# Fitting a minibinder to a phage head-tail adaptor

Let's begin with the surface our binder covers on a Clostridium phage head-tail adaptor: a largely hydrophobic helical patch, bordered by charged residues and the target's N-terminal loop. We will compare variants of a 69-residue minibinder against it. All structures and binding changes here are computed, with nothing measured at the bench.

Target: MAAVVDYEYYSVNYGGDEMPPMKFYALEIRARKYIDSMTFNRIDYSKRVMEEVKLAICAVVSVINKHDSKQIVSEKTGDNSVTYVTSNISKEKEMYKEVKMYLADTGLLFRGI

Starting binder: SPLPFLDGLTPDDYEQFAESFVAELDRLLDAGRIEDAEAFLEEVRQAGKENAYVLRLYRRLYRRFIARQ

Predicted structure:
Amino acid sequence: MAAVVDYEYYSVNYGGDEMPPMKFYALEIRARKYIDSMTFNRIDYSKRVMEEVKLAICAVVSVINKHDSKQIVSEKTGDNSVTYVTSNISKEKEMYKEVKMYLADTGLLFRGI
Amino acid sequence: SPLPFLDGLTPDDYEQFAESFVAELDRLLDAGRIEDAEAFLEEVRQAGKENAYVLRLYRRLYRRFIARQ
């Protein structure tokens, strides 16, 4: 299965930050895995995919890309508003916030019986 | 690793990755964006120095690029 969102959709329709297309397609897979976990594998990617799902994928890609950029921590500790580690807790919190933003009204996040 | 975003991908992920790369190459060539296609291939070639699966993917893409010229 090819990517659900291609680089053109991410760049043009979502308006995401520029990145190498190869990186985008790796992150798109990771974003889909995260969204599948959050939606309990309810999304059938063999059918028409909702625009909200495509936007959620793009948003998660954008969060991962931001944290993977590996900013150098300032030597002045504690007074800098930005400190990064590539798989820290703030990344996962931001991903969940984005998923809720796009999918909250779709029913896909509901944990039903 | 110079390509940490490839860490943790499974063999099935690499198959999806390959399909996406072929589709991206085709999209660029269909639009007449030859220089962008060459830049994309160069990115994949550089990554192939660090990852054997990506090297095989580069060879497939390059063959397709040549065949479409």

Initially, binder Phe5, Phe17 and Phe21 gather around target Met22, while polar residues along the binder's first helix reach the patch's edges. Every mutation is in the binder.

## The patch around target Met22 and Tyr25

Trial 1 combines Pro4Ala, Phe17Leu and Phe21Gln, for a large predicted gain, and becomes the best design so far. In helix 1, Leu17 retains only target Tyr25 and Gln21 only Met22, while loop position 4 has no stable contact either way. Binder Val44 and Val54 now reach target Met22, and binder Gln16 meets target Ile29. Smaller side chains may let the helices settle closer.

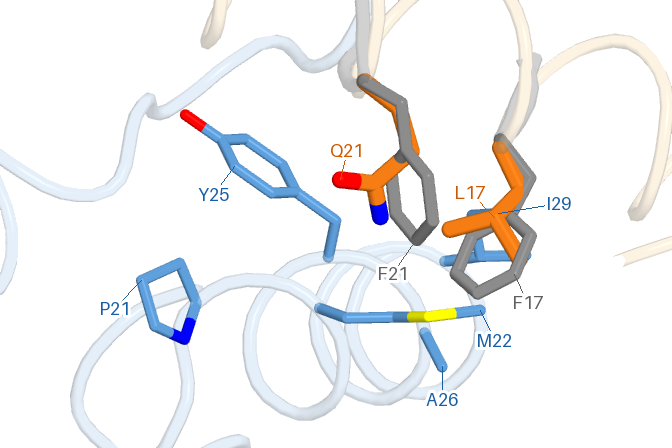
Phe17Leu and Phe21Gln, with old side chains gray, new ones orange, and target residues including Met22 and Tyr25 blue. Each close-up shows one of several predicted models, with close polar atoms joined by dashes; the text counts only contacts that most of the models share.

Trial 2 makes Val54Arg in helix 3, and computed binding goes down sharply. Both position 54 and binder Gln21 lose target Met22. A long, charged side chain probably suits this greasy spot poorly.

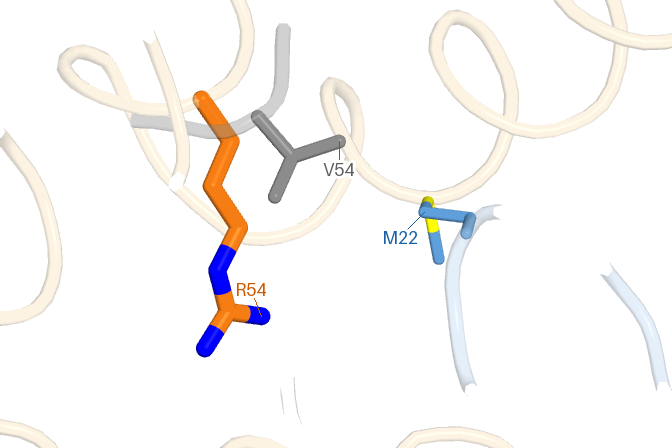
Val54Arg with target Met22.

Trial 3, Gln21Phe, is predicted to be advantageous, and we carry it forward. The restored ring keeps target Met22 and adds Tyr25, while binder Leu17 gains target Ile29. An aromatic face plausibly covers this patch better than a polar amide.

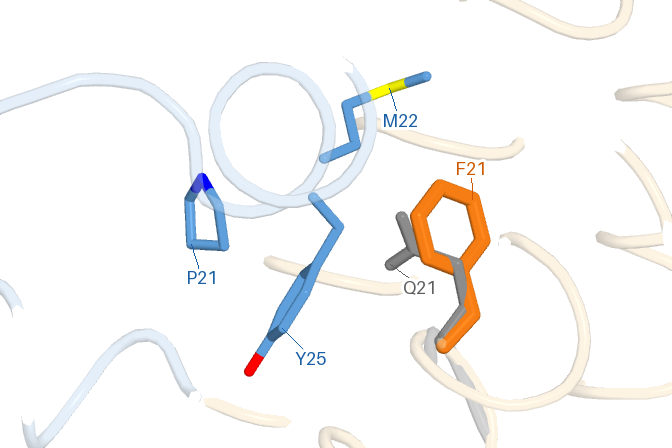
Gln21Phe with target Pro21, Met22 and Tyr25.

Trial 4 brings Phe5Ile, Ser20Val and Val44Lys, and the modelled interface deteriorates badly. The binder can no longer be placed reliably, so we reason from the old contacts. The mutations remove the loop's ring from target Met22, Lys23 and Ala26, delete a helix 1 hydroxyl bonded to target Ala3, and put a helix 2 charge beside Met22.

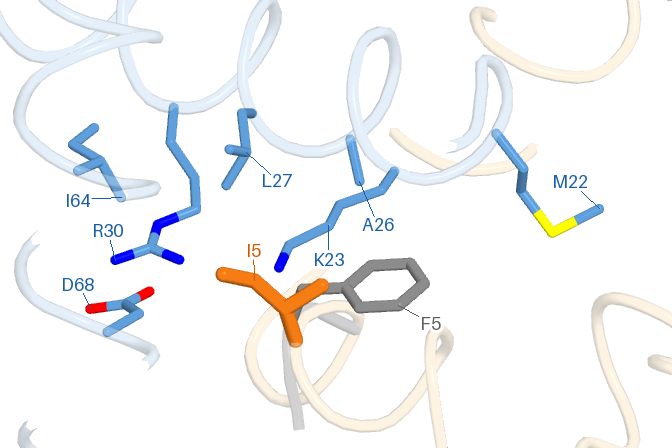
Phe5Ile with target Met22, Lys23 and Ala26.

Trial 5 tries Asp13Gln, Phe21Glu and Phe40Tyr, a large predicted loss. The new pose is uncertain. Likely costs are losing helix 1's salt bridge from Asp13 to target Lys33 and placing an acid against target Met22 and Tyr25. The added hydroxyl at position 40 in helix 2 cannot be judged separately.

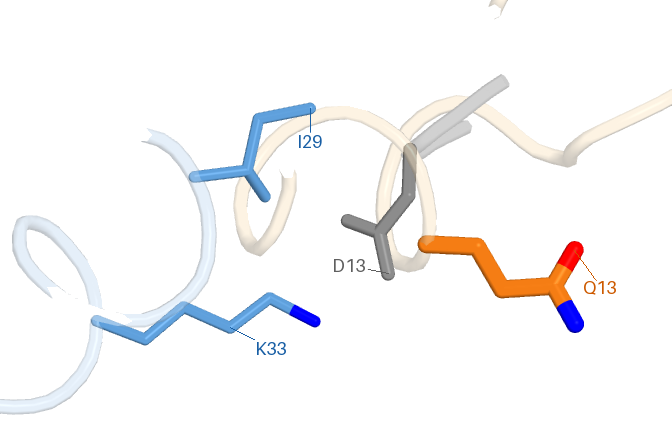
Asp13Gln laid onto the earlier pose, with target Ile29 and Lys33.

Trial 6, Glu43Gln in helix 2, is predicted to be tolerated. Glutamine stays against target Pro20 but leaves Met22, and binder Arg27 gains a salt bridge to target Asp6. The charge at position 43 seems dispensable, but neutral variants are not carried forward.

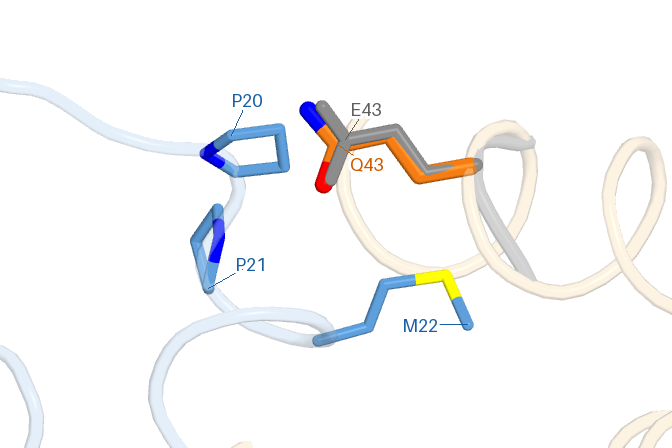
Glu43Gln with target Pro20, Pro21 and Met22.

## Helix 1 and its neighbours

Trial 7, Leu17Phe, is predicted to be severely damaging. Leucine lies against target Tyr25, Ala26 and Ile29. The ring trades Ile29 for Met22, and binder Phe40 loses its own contact with that methionine. With binder Phe21 present, another ring may crowd the patch.

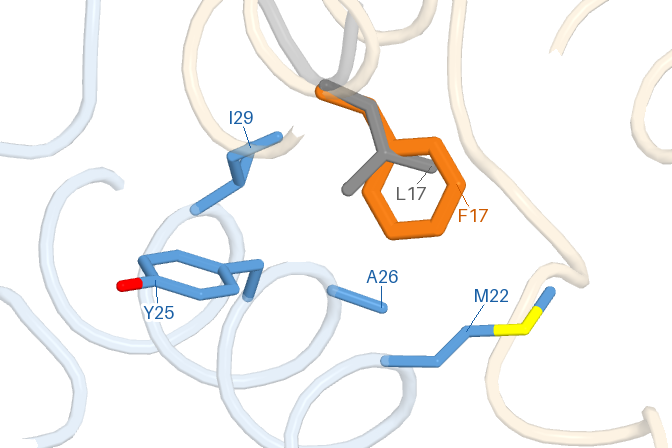
Leu17Phe with target Met22, Tyr25, Ala26 and Ile29.

Trial 8 puts Gln16Arg, Glu19Asp and Arg27Tyr into helix 1, and computed binding goes down steeply. The old residues made hydrogen bonds to target Arg32 and the Met1 and Ala2 backbone, plus a salt bridge to Glu8. All vanish as the binder shifts, with Arg16 moving to target Met38, Phe40 and Leu109. Those polar links may help set the binder's position.

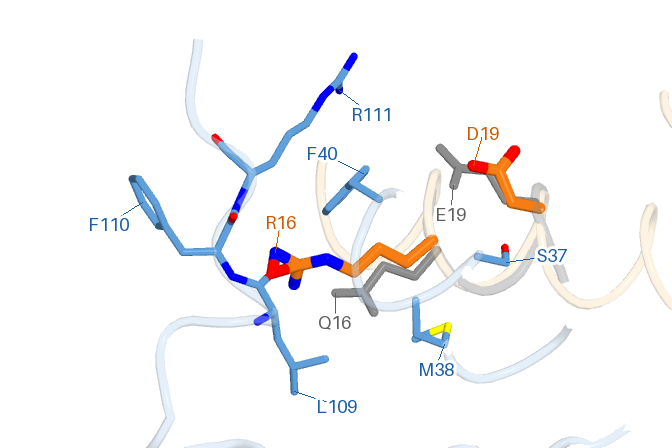
Gln16Arg and Glu19Asp with target Met38, Phe40 and Leu109, the old binder laid onto the new pose.

Trial 9 joins Leu17Phe, Phe21Leu and Glu43Gln, leaving computed binding about level. Phe17 touches the same residues as in trial 7, Leu21 keeps target Met22 and Tyr25, and Gln43 keeps target Pro20. So the cost of Phe17 depends on its company. Perhaps the smaller Leu21 makes room, though Gln43 could contribute.

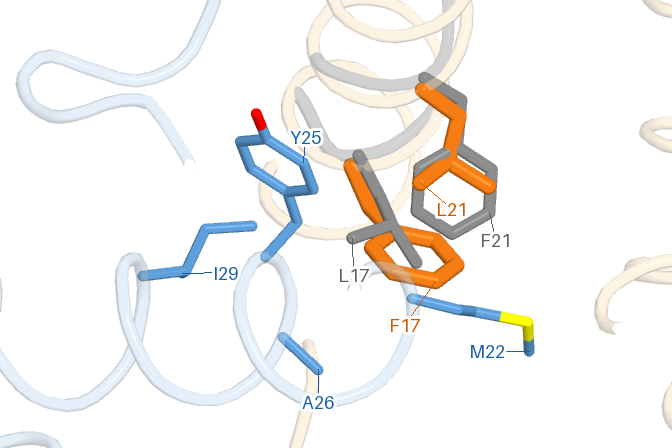
Leu17Phe and Phe21Leu with target Met22, Tyr25, Ala26 and Ile29.

Trial 10 introduces Glu19Ile, Ser20Val and Ala47Val, for a large predicted loss. Positions 19 and 20 still touch the target's N-terminus but lose their hydrogen bonds to its backbone, and binder Gln16 loses its bond to target Arg32. In helix 2, Val47 stays on target Met22. New bonds from the binder's loop backbone to target Arg30 apparently cannot compensate.

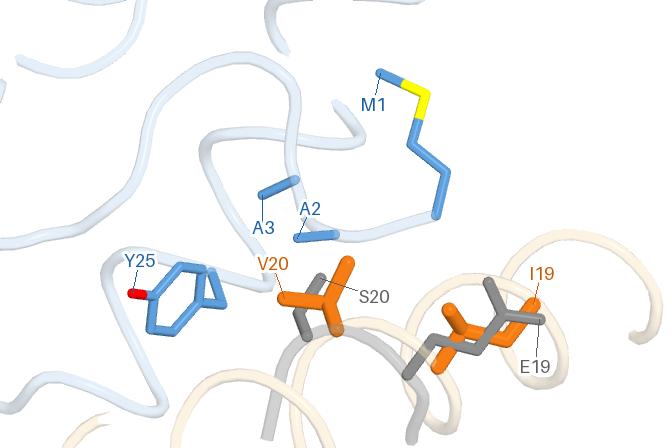
Ser20Val and Glu19Ile with target Met1, Ala2, Ala3 and Tyr25.

Trial 11 makes Val44Ala, and the modelled interface holds steady. Alanine only grazes target Met22, where valine rested against it, suggesting that this helix 2 contact is secondary.

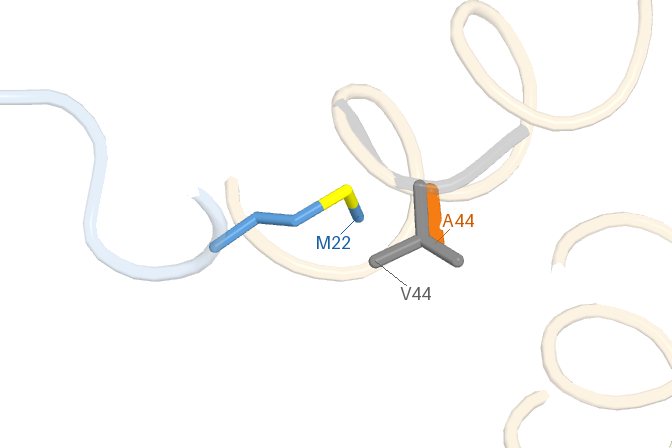
Val44Ala with target Met22.

Trial 12 combines Asp13Phe, Glu19Val and Phe40Leu, and the modelled interface deteriorates greatly. Phe13 lies on target Ala26 and Ile29 but cannot pair with Lys33. Val19 touches target Met1 and Ala2 without hydrogen bonding, and Leu40 leaves target Met22 and scarcely reaches Pro21. Hydrophobic contact seems a poor substitute for the polar links, although the lost ring may matter too.

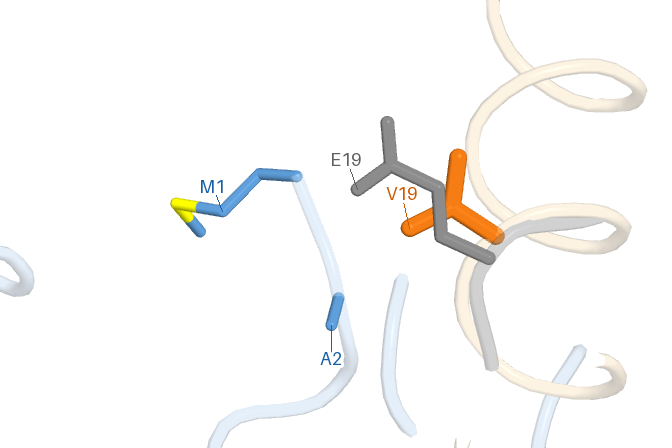
Glu19Val with target Met1 and Ala2.

## The binder's loop and the central patch

Trial 13, with Phe5His, Leu6Arg and Asp13Asn, is predicted to be very damaging. No dependable pose emerges. The loop becomes more polar where it faced target Met22 and Ala26, and position 13 loses the charge that paired with target Lys33. Either could be responsible.

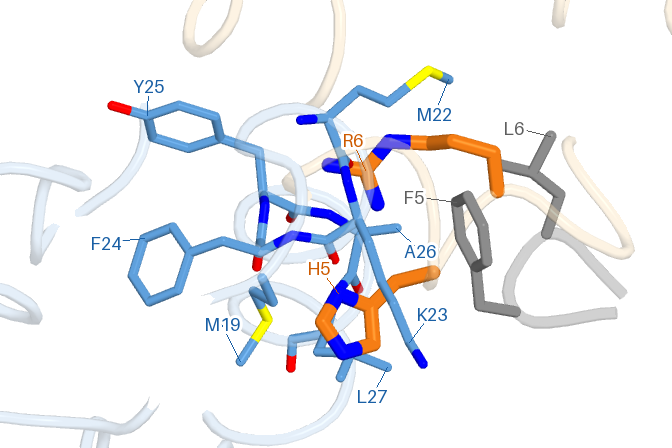
Phe5His and Leu6Arg laid onto the earlier pose, with target Met22, Lys23 and Ala26.

Trial 14 tests Phe5Tyr, Phe21Arg and Glu43Gln, and computed binding goes down heavily. The binder's placement is unresolved. Since Glu43Gln was tolerated alone, suspicion falls on the loop's new hydroxyl or on arginine replacing the ring against target Met22 and Tyr25.

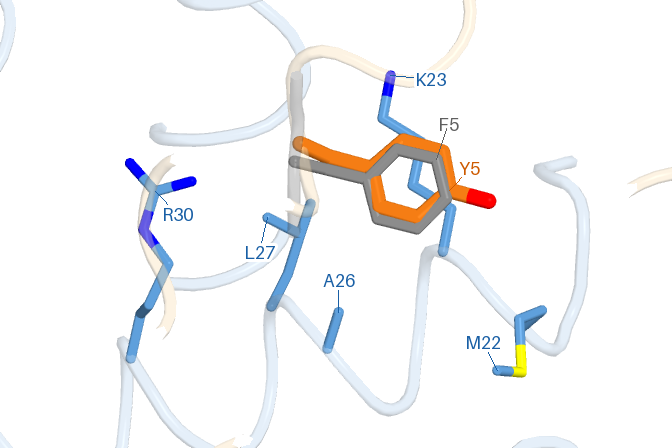
Phe5Tyr with target Met22, Lys23, Ala26 and Arg30.

Trial 15 takes Phe5Tyr alone, which is predicted to be tolerated. Tyrosine gives up target Met22 but keeps Lys23 and Ala26. That points to Phe21Arg as the likeliest cause of the previous loss.

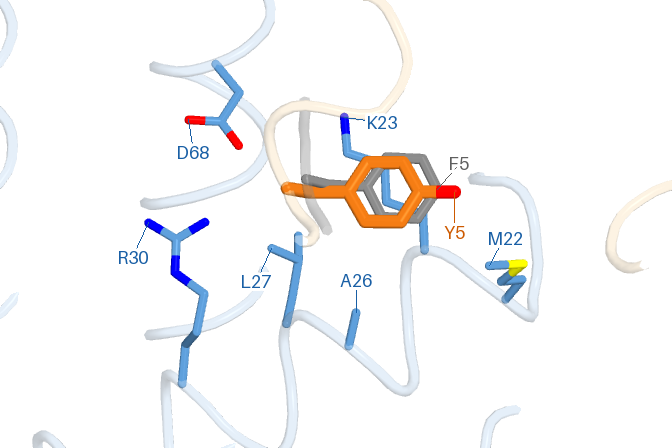
Phe5Tyr with target Met22, Lys23, Ala26 and Asp68.

Trial 16 brings Phe21Tyr, Leu57Ala and Tyr62Glu, and the modelled interface improves, making this the best design so far. Tyr21 keeps the ring's contacts with target Met22 and Tyr25 and adds a hydrogen bond to the Met22 backbone. The backbone of binder Phe5 also bonds to target Arg30, and binder Asp13 settles against target Lys33. The hydroxyl is an appealing explanation, since neither helix 3 position makes a lasting target contact, but no variant isolates it.

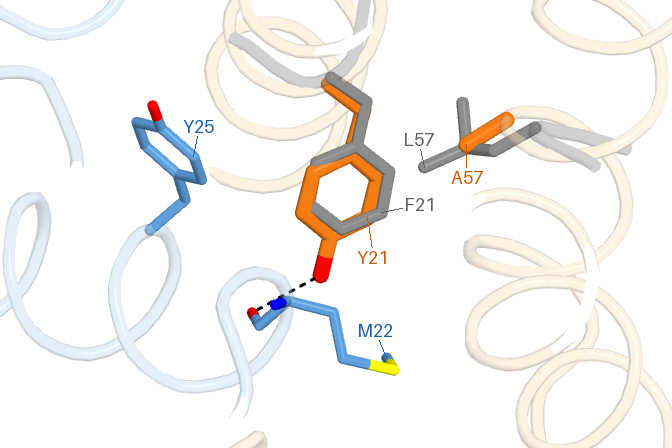
Phe21Tyr and Leu57Ala with target Met22 and Tyr25.

Trial 17 makes Leu17Arg, Phe40Ile and Glu43Leu, a large predicted loss. We have no trustworthy pose, but arginine would bring charge to where leucine met target Tyr25, Ala26 and Ile29. The helix 2 mutations may also disturb the fit around target Pro20, Pro21 and Met22.

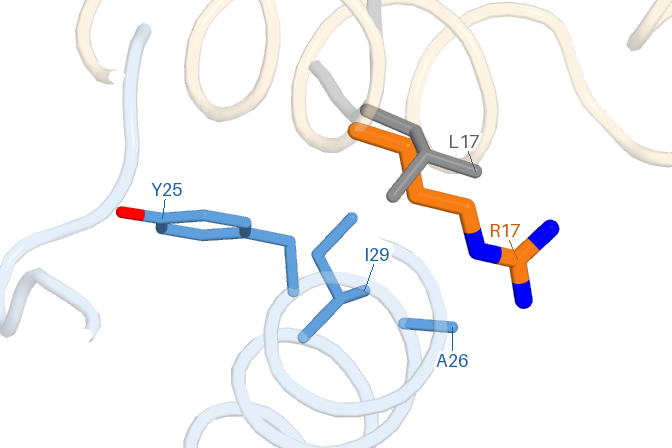
Leu17Arg laid onto the earlier pose, with target Tyr25, Ala26 and Ile29.

Trial 18 tries Asp13Pro, Tyr21Arg and Glu43Asp, and the modelled interface deteriorates severely. Again the arrangement is uncertain. Proline cannot form the salt bridge to target Lys33, arginine replaces the ring on target Met22 and Tyr25, and aspartate shortens the reach toward target Pro20. Any of these could contribute.

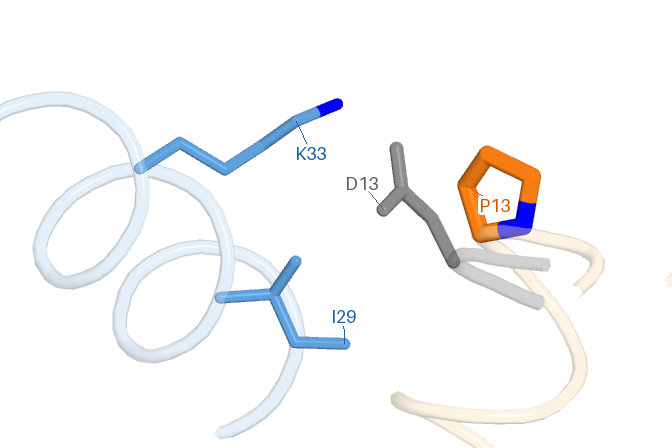
Asp13Pro laid onto the earlier pose, with target Ile29 and Lys33.

Trial 19 combines Phe5Tyr, Ser20Ala and Glu43Leu, with computed binding essentially unchanged. Tyr5 leaves target Met22 but keeps its backbone bond to Arg30, while Leu43 merely brushes target Pro20 and Met22. Ala20 stays on target Tyr25 without the hydrogen bond to Ala3, so that bond appears dispensable here.

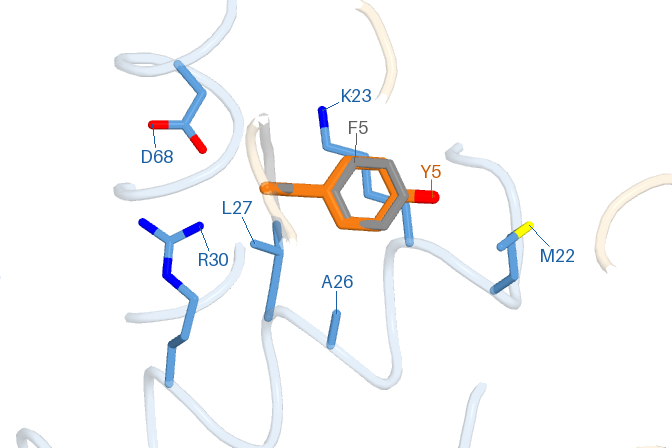
Phe5Tyr with target Met22, Lys23, Ala26 and Arg30.

## The interface as a whole

The best design overall comes from trial 16, a large predicted gain over the start. It differs from the starting binder by Pro4Ala, Phe17Leu, Phe21Tyr, Leu57Ala and Tyr62Glu.

Final binder: SPLAFLDGLTPDDYEQLAESYVAELDRLLDAGRIEDAEAFLEEVRQAGKENAYVLRAYRRLERRFIARQ

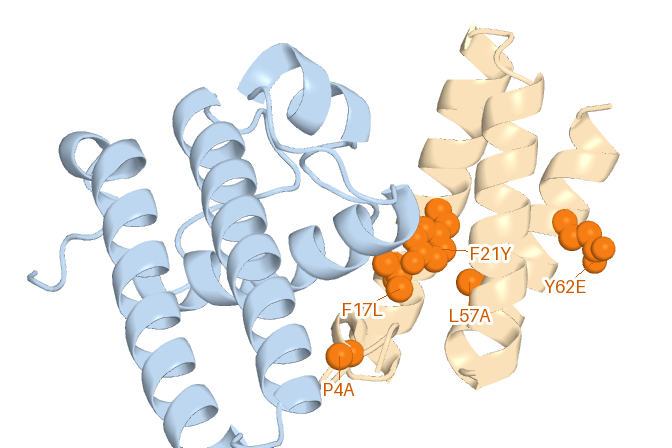
The final complex, with the target pale blue, the binder pale orange, and side chains that differ from the start as orange spheres.

So what does this target want? At the centre, the predictions favor an uncrowded hydrophobic fit over target Met22, Tyr25, Ala26 and Ile29: leucine at binder position 17 and an aromatic ring at 21, tyrosine in the best variant. Binder Phe5 and Phe40 flank this pair, and tyrosine also serves at 5.

Around the edge, they favor keeping binder Asp13 for target Lys33, Gln16 for target Arg32, Glu19 for the target's N-terminal backbone, and Arg27 for target Glu8, although these were only changed in groups. Binder position 43 is more forgiving, and 20 and 44 accept alanine.

The predictions argue against charges at binder positions 17, 21, 44 and 54, with the cleanest evidence at 54. They also disfavor phenylalanine at both 17 and 21, and trading the polar links at 13 and 19 for hydrophobic bulk.